Designing a minibinder against a histone methyltransferase

A tryptophan on a surface loop marks this site on the H3 lysine-79 specific histone-lysine N-methyltransferase from Pseudomonadota. The rest of the site mixes tyrosines, histidines and aliphatic side chains with charged ones. All structures here are predictions, and every change in binding is a computer model's assessment of them, not a measurement.

Target sequence: MLNPDLAAKIFSILYDDIDGYSISHAARRDLENKDDLLYGELPFETWREIVIRADPKKDGVFFDVGSGTGRIVMLSHLLFDFKKTVGVELLEGLYNKACEVKENFNNNIKPEIINHDLNREIEFLHKNIFDVDLSSADFIFMNHPFKDRELFELLEAKFLCELKPKTKIVTTIRSLKDKAFKSFGSKKYNFSWGESTAYFYEV

The binder has 80 residues and meets the target with two helices. Each trial edits the template, meaning the best design so far.

Starting template: MTVLEKVKKIKRLTAKGFNKIHFRLLDAIYMLEDLEDENGGKKEIRKAREKVDEINDEVWDAHDETVDKINEVIEELKKL

This is the structural model for those sequences.
Amino acid sequence: MLNPDLAAKIFSILYDDIDGYSISHAARRDLENKDDLLYGELPFETWREIVIRADPKKDGVFFDVGSGTGRIVMLSHLLFDFKKTVGVELLEGLYNKACEVKENFNNNIKPEIINHDLNREIEFLHKNIFDVDLSSADFIFMNHPFKDRELFELLEAKFLCELKPKTKIVTTIRSLKDKAFKSFGSKKYNFSWGESTAYFYEV
Amino acid sequence: MTVLEKVKKIKRLTAKGFNKIHFRLLDAIYMLEDLEDENGGKKEIRKAREKVDEINDEVWDAHDETVDKINEVIEELKKL
């Protein structure tokens, strides 16, 4: 777990030259449900504040559902004490870039940092979320859950079926609808697309 | 900074700007969806939501066309 100033410098080195918007547009150009795969970014401080408010289990397993170029997975690895951070990404172009960032971090940055907290596991999965087992998760983030109502309802059913009691869930833009999710509030933050709402739940 | 680099920066800013508009329209769509559910699927609310969704689709058309044209310019600049 790094101090925030160093984590911010590392994050900038990893991501300042990556154009996730162009990668996302190219990857989804011919797909029917463009909104379901809409790309957005969270600033460093926004994510830091969201995780602090969510107060997830120490040394827990974190899943970023729709991880894109891996920004949130890498930030979580740098800033917090998760024993494992996992990114799930359907689009190959975004997944490949996340893997490149992980390799750059492991080969060129991590050896220069004398801090054993950076040895915790980072994993990127090129998979549909419905094919991923979430039973190990302690904390879930999903930036803009599906717009399509059938997919959204299937996602909620999957969460309720697979997640352990006390697992924390944060969504942005769209709130969870099933009343079995125990809301502990919402708050507005600055995102790459402007001010928007994060919604907080406990299973 | 080369002309090619300037055009690539314009592409990045354009895609980001369109994505911002998409997220704003989705916020409105979800607000209307919630209101619709709270009012038993009232037809007037559903029609309003569908209109915003139609506007979002039109924005996707403009988004794709604009990025496609920027990409054409980029490919021509690479040949110079």

1. Q: What does R24K do in the binder's first helix? A: It is predicted to be harmless. Arg24 rests against the target's Gly194 and hydrogen-bonds to the backbone of Glu195, whereas lysine only grazes the target's Trp193. The arginine's contacts therefore seem dispensable. An edit that brings no gain is not carried forward, so the template stands.

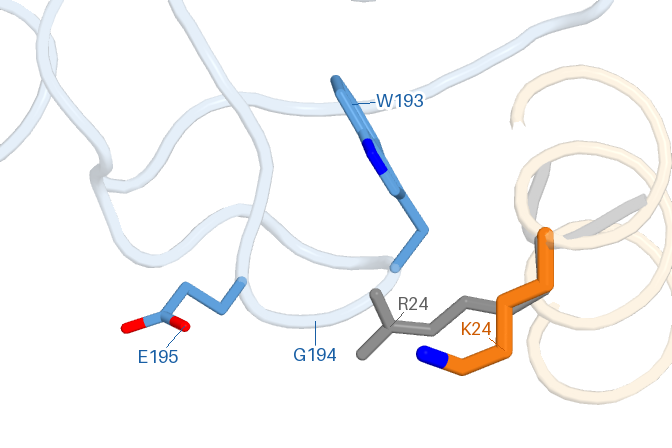
R24K is shown with the old side chain in gray, the new one in orange, and target residues Trp193, Gly194 and Glu195 in blue. Only one of the repeated predictions is pictured each time, with dashes for its possible hydrogen bonds; a bond that most other predictions lack is treated as absent in the text.

2. Q: How does Y30E, farther along that helix, fare? A: The edit is predicted to be harmful and is dropped. Tyr30 hydrogen-bonds to the target's His144 and nestles among His144, Lys147, Ile173 and Arg174. Glutamate keeps only Arg174, forming a salt bridge with it. A charge pair apparently cannot replace the ring's broad contact and hydrogen bond.

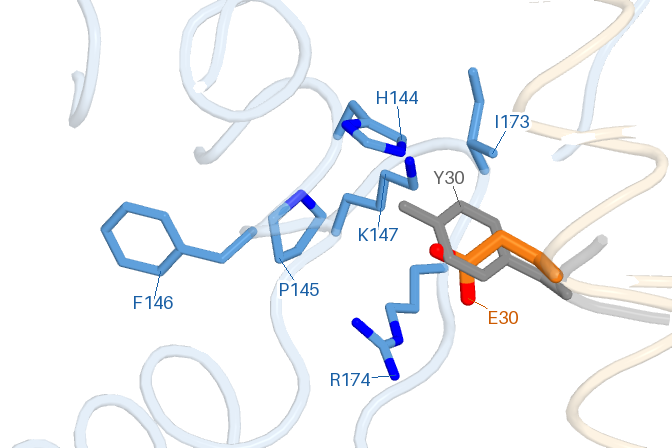
Y30E is shown among target residues His144, Lys147, Ile173 and Arg174.

3. Q: What follows from D64L in the second helix? A: It is predicted to be harmful, so Asp64 stays. This aspartate hydrogen-bonds to the target's His25 and forms salt bridges with its Arg29 and Lys34. Leucine still touches His25 and Lys34 but can make neither kind of bond, suggesting that this basic patch prefers an acidic partner.

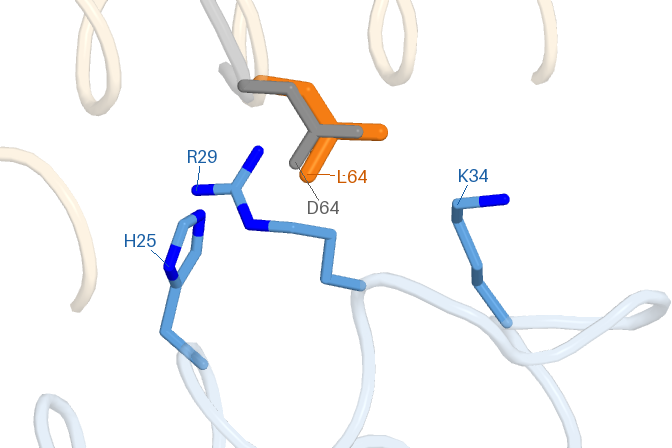
D64L is shown beside target residues His25, Arg29 and Lys34.

4. Q: What if D27E in the first helix accompanies W60S in the second? A: The pair is predicted to be harmless, leaving the template unchanged. Trp60 lies against the target's Arg28, Lys34, Asp35 and Leu38 and hydrogen-bonds to Asp35, while serine offers just a hydrogen bond to Lys34. Asp27 scarcely reaches the target's Ile173 and Ser196, but the longer glutamate leans on the former and hydrogen-bonds to the latter. A gain may offset a loss, or neither edit may matter much.

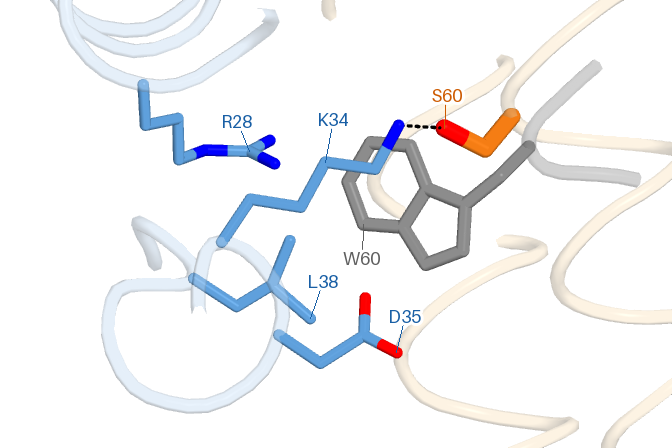
W60S is shown with target residues Arg28, Lys34, Asp35 and Leu38.

5. Q: What happens when R24M removes a positive charge? A: This is predicted to be harmless and is not adopted. Methionine gives up the arginine's contacts with the target's Gly194 and Glu195 and finds no lasting partner. As with lysine, the result suggests that binder position 24 contributes little.

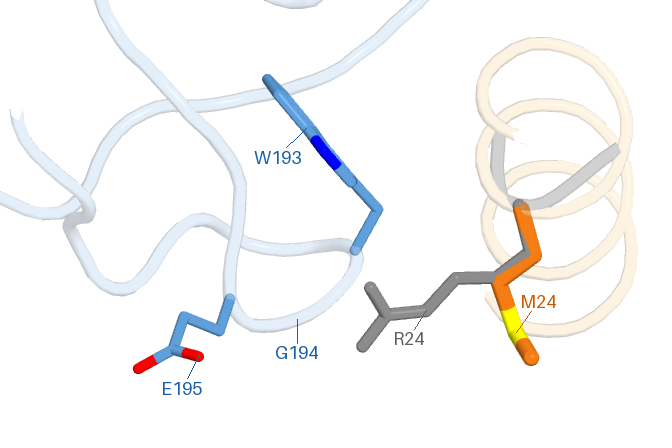
R24M is shown near target residues Trp193, Gly194 and Glu195.

6. Q: How does the first helix take F23L? A: The swap is predicted to be harmless, and the template keeps Phe23. Its ring touches the target's Leu38, Tyr39, Gly40, His144, Ile173 and Trp193, of which leucine retains Leu38 and Trp193. Those hydrophobic contacts may be the ones that matter, so a smaller nonpolar side chain could suffice.

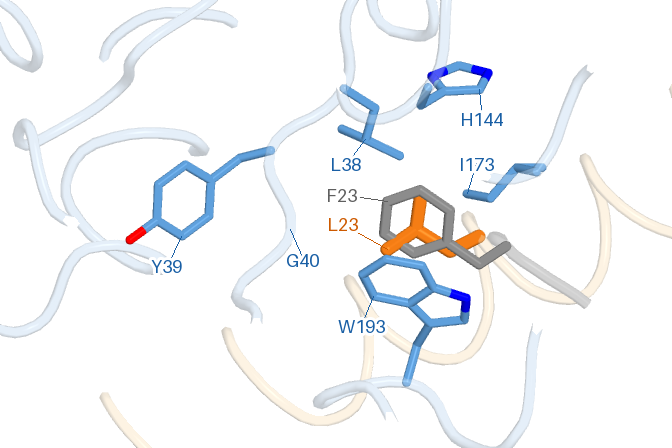
F23L is shown among target residues Leu38, Tyr39, Gly40, His144, Ile173 and Trp193.

7. Q: What comes of pairing Y30L with D37R in the first helix? A: Together they are predicted to be harmful, and both are discarded. Of the tyrosine's target partners, leucine keeps only Arg174, and the hydrogen bond to His144 is gone. At binder position 37, a salt bridge with the target's Arg149 becomes a close approach of positive charges. Either change could hurt, and this trial cannot separate them.

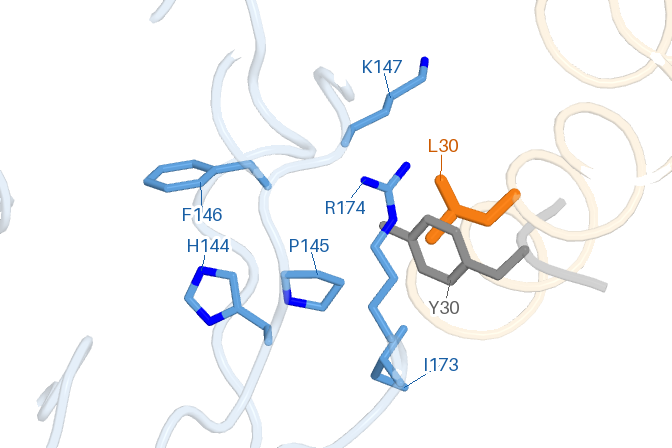
Y30L is shown with target residues His144, Lys147, Ile173 and Arg174.

8. Q: What is the effect of E33A, also in the first helix? A: It is predicted to be harmless, and the template is unchanged. Glu33 forms salt bridges with the target's Arg149 and Arg174, while alanine has no stable contact. The bridge from the binder's Asp37 to Arg149 also disappears. These charge pairs may add little because water competes for them.

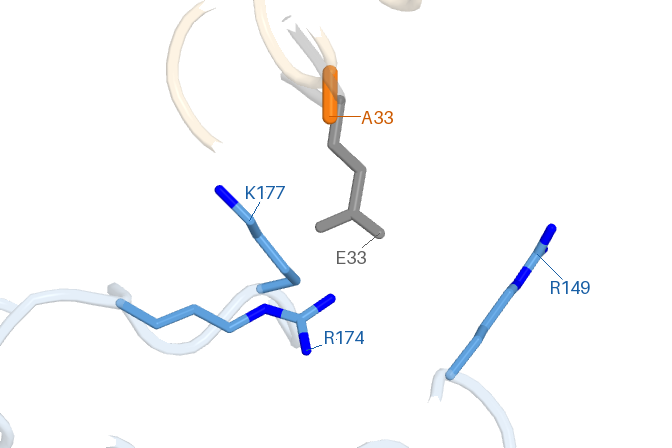
E33A is shown near target residues Arg149, Arg174 and Lys177.

9. Q: And D68I, in the second helix? A: This edit is predicted to be harmful and is set aside. Asp68 forms a salt bridge with the target's Arg29, whereas isoleucine makes no lasting contact. The binder's Asp64 loses its hold on Arg29 too. Leaving that arginine without either acidic partner plausibly explains the cost.

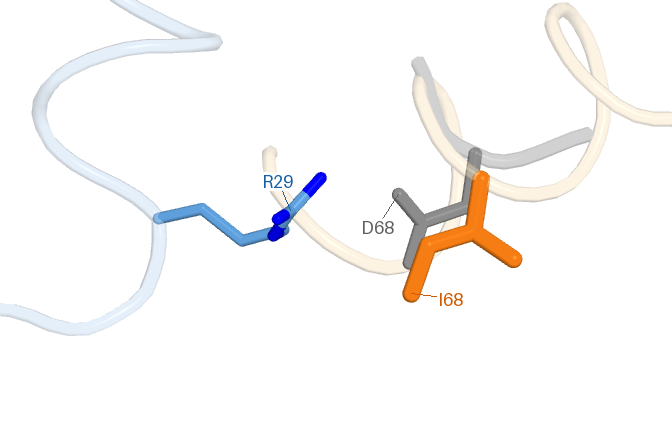
D68I is shown with the target's Arg29.

10. Q: What do K16W and Y30E do together in the first helix? A: They are predicted to be very harmful, and neither is kept. Lys16 touches the target's Tyr21, and tryptophan extends that contact to Tyr39, Gly40, Glu41 and Ser192. Glu30 pairs with the target's Arg174 and Lys177 but abandons His144, Lys147 and Ile173. Since Y30E alone costs less, the tryptophan seems to add harm in this combination, although its wider contacts do not show why.

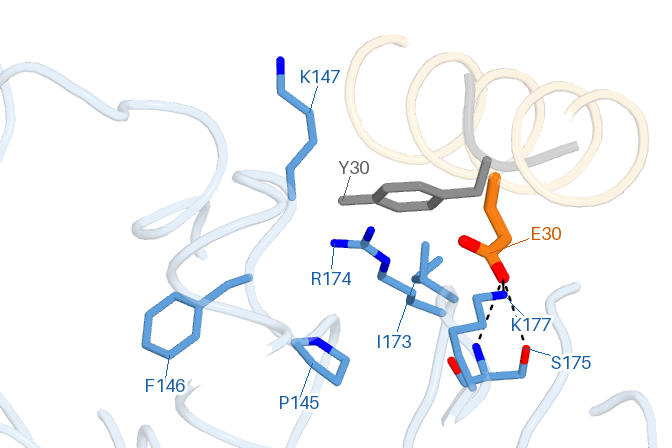
Y30E is shown with target residues including Lys147, Ile173, Arg174 and Lys177.

11. Q: How does a positive charge fare in Y30R? A: Arginine is predicted to be harmful here, so Tyr30 remains. It touches the target's Lys147 and Arg174 and hydrogen-bonds to the backbone of Phe146, but it loses His144 and Ile173 and sets like charge beside Arg174. Taken with the glutamate and leucine variants, this suggests a niche suited to tyrosine's flat ring and hydroxyl.

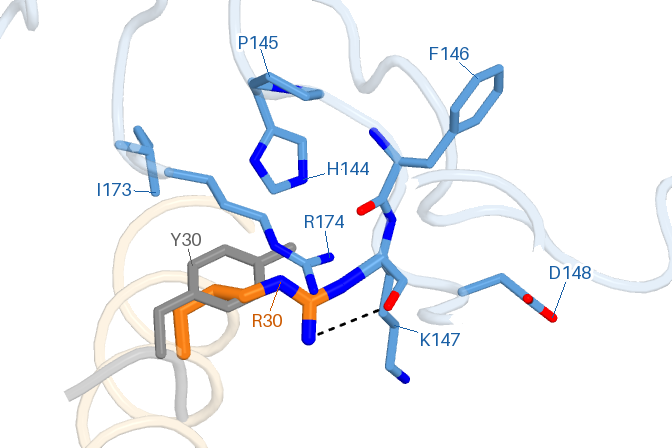
Y30R is shown among target residues His144, Phe146, Lys147, Ile173 and Arg174.

12. Q: What results from K20A with D37Q, both in the first helix? A: The combination is predicted to be helpful and becomes the template. Alanine touches the target's Trp193 as Lys20 does, while glutamine gives up the salt bridge from Asp37 to the target's Arg149. The binder's Asp64 also loses its bridge to the target's Arg29. Removing a flexible, charged side chain beside Trp193 might help, but the contacts do not explain the gain, and neither edit can be credited alone.

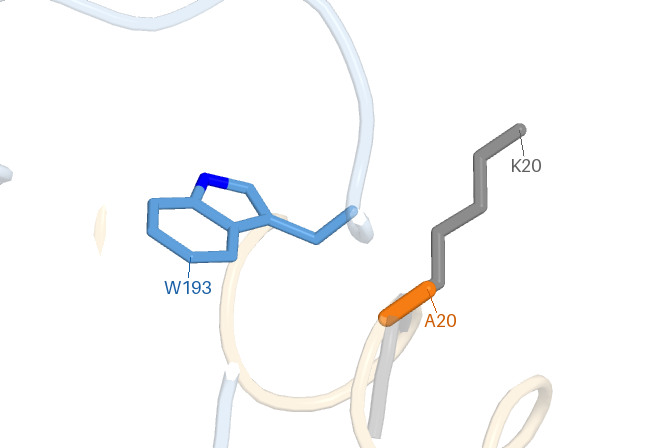
K20A is shown beside the target's Trp193.

13. Q: What does A15I do earlier in the first helix? A: It is predicted to be helpful and joins the template. Ala15 touches only the target's Tyr21, whereas isoleucine spans Tyr21, Ser22 and His25. Nearby, the binder's Arg12 and Lys16 gain contacts with the target's Tyr21 and Ser192, respectively. The larger hydrophobic side chain probably fills spare room along the target helix.

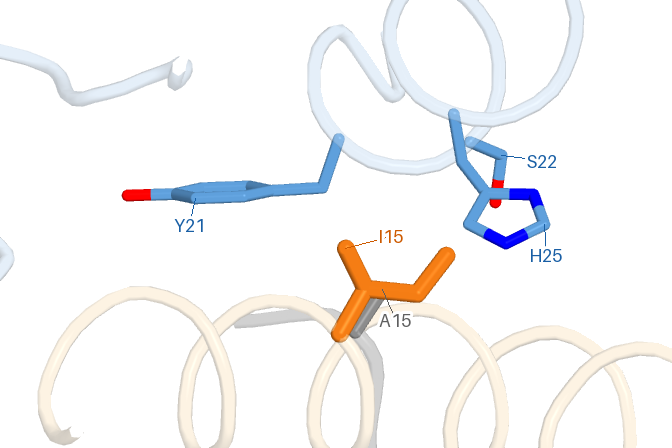
A15I is shown with target residues Tyr21, Ser22 and His25.

14. Q: What about K11R in the first helix with V67K in the second? A: The pair is predicted to be harmful and is rejected. Lys11 only brushes the target's Ser22, while arginine hydrogen-bonds to it. Lys67 keeps the valine's contact with the target's His25 and adds a hydrogen bond. However, the binder's Asp64 loses a salt bridge that it makes with the target's Arg28 in the current template. Extra positive charge near this basic patch may outweigh the new bonds, though neither edit is tested alone.

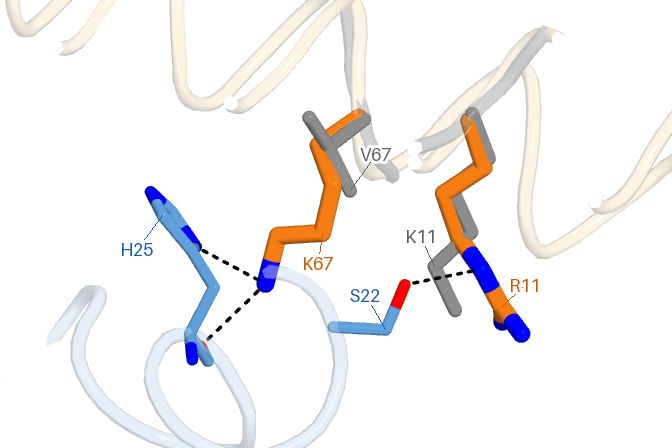
V67K and K11R are shown with target residues Ser22 and His25.

15. Q: What happens with D27G in the first helix? A: It is predicted to be very harmful, so Asp27 stays. The aspartate only skims the target's Ile173 and Ser196, yet with glycine the binder sits differently on the target, and the new residue just grazes Trp193. Such faint contacts cannot explain the loss. Glycine may loosen the helix, which would fit the earlier tolerance of helix-friendly glutamate alongside W60S.

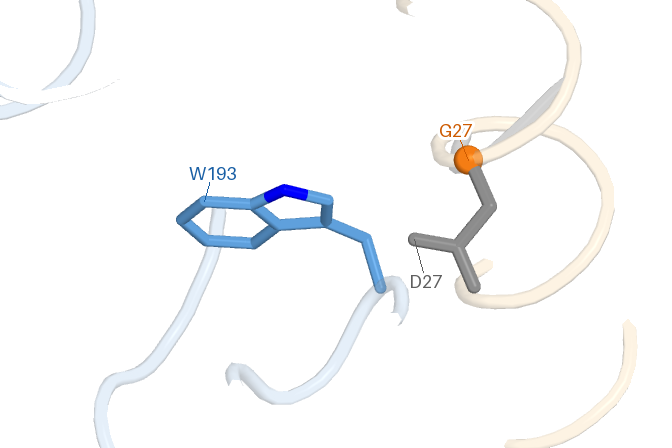
D27G is shown near the target's Trp193, with the old binder laid onto the new pose.

16. Q: What does the added bulk of A20W bring? A: The edit is predicted to be harmless, and the template retains Ala20. Tryptophan keeps the contact with the target's Trp193 and adds a hydrogen bond to its backbone. Meanwhile, the binder's Lys16 and Leu26 lose touch with the target's Ser192 and His144, respectively, so gains and losses may cancel.

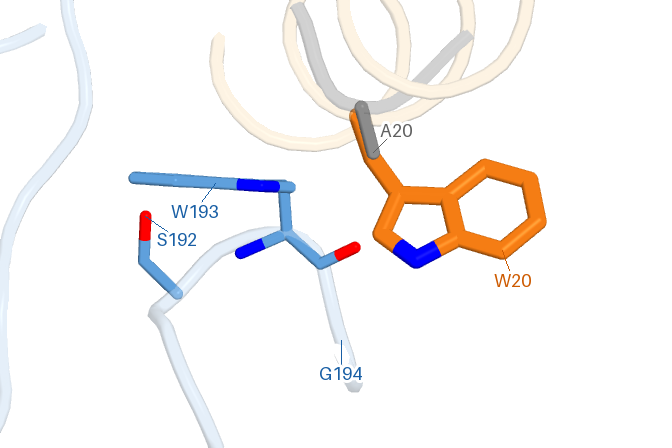
A20W is shown beside target residues Ser192, Trp193 and Gly194.

The best design overall comes from trial 13 and carries A15I, K20A and D37Q. It is predicted to bind far better than the starting design, and its interface is modelled with confidence.

Final sequence: MTVLEKVKKIKRLTIKGFNAIHFRLLDAIYMLEDLEQENGGKKEIRKAREKVDEINDEVWDAHDETVDKINEVIEELKKL

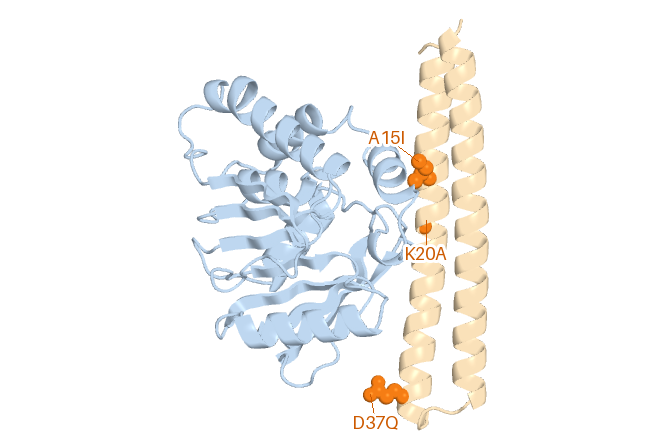
The whole final complex is shown with the target in pale blue, the binder in pale orange, and the side chains that differ from the start as orange spheres.

On the binder's first helix, the predictions favor a branched hydrophobic residue, Ile15, against the target's Tyr21, Ser22 and His25, and Tyr30 between the target's His144 and Arg174. They also favor Ala20 and Gln37 as a pair, with tryptophan tolerated at position 20. Either phenylalanine or leucine serves at position 23, against the target's Leu38 and Trp193. On the second helix, they favor the acidic Asp64 and Asp68 facing the target's basic patch of Arg28, Arg29 and Lys34. Binder positions 24 and 33 appear permissive.

The predictions disfavor replacing Tyr30, putting hydrophobic residues at binder position 64 or 68 and, especially, putting glycine at 27. K16W, D37R, K11R and V67K also warrant caution, though each is seen only as part of a pair predicted to be harmful.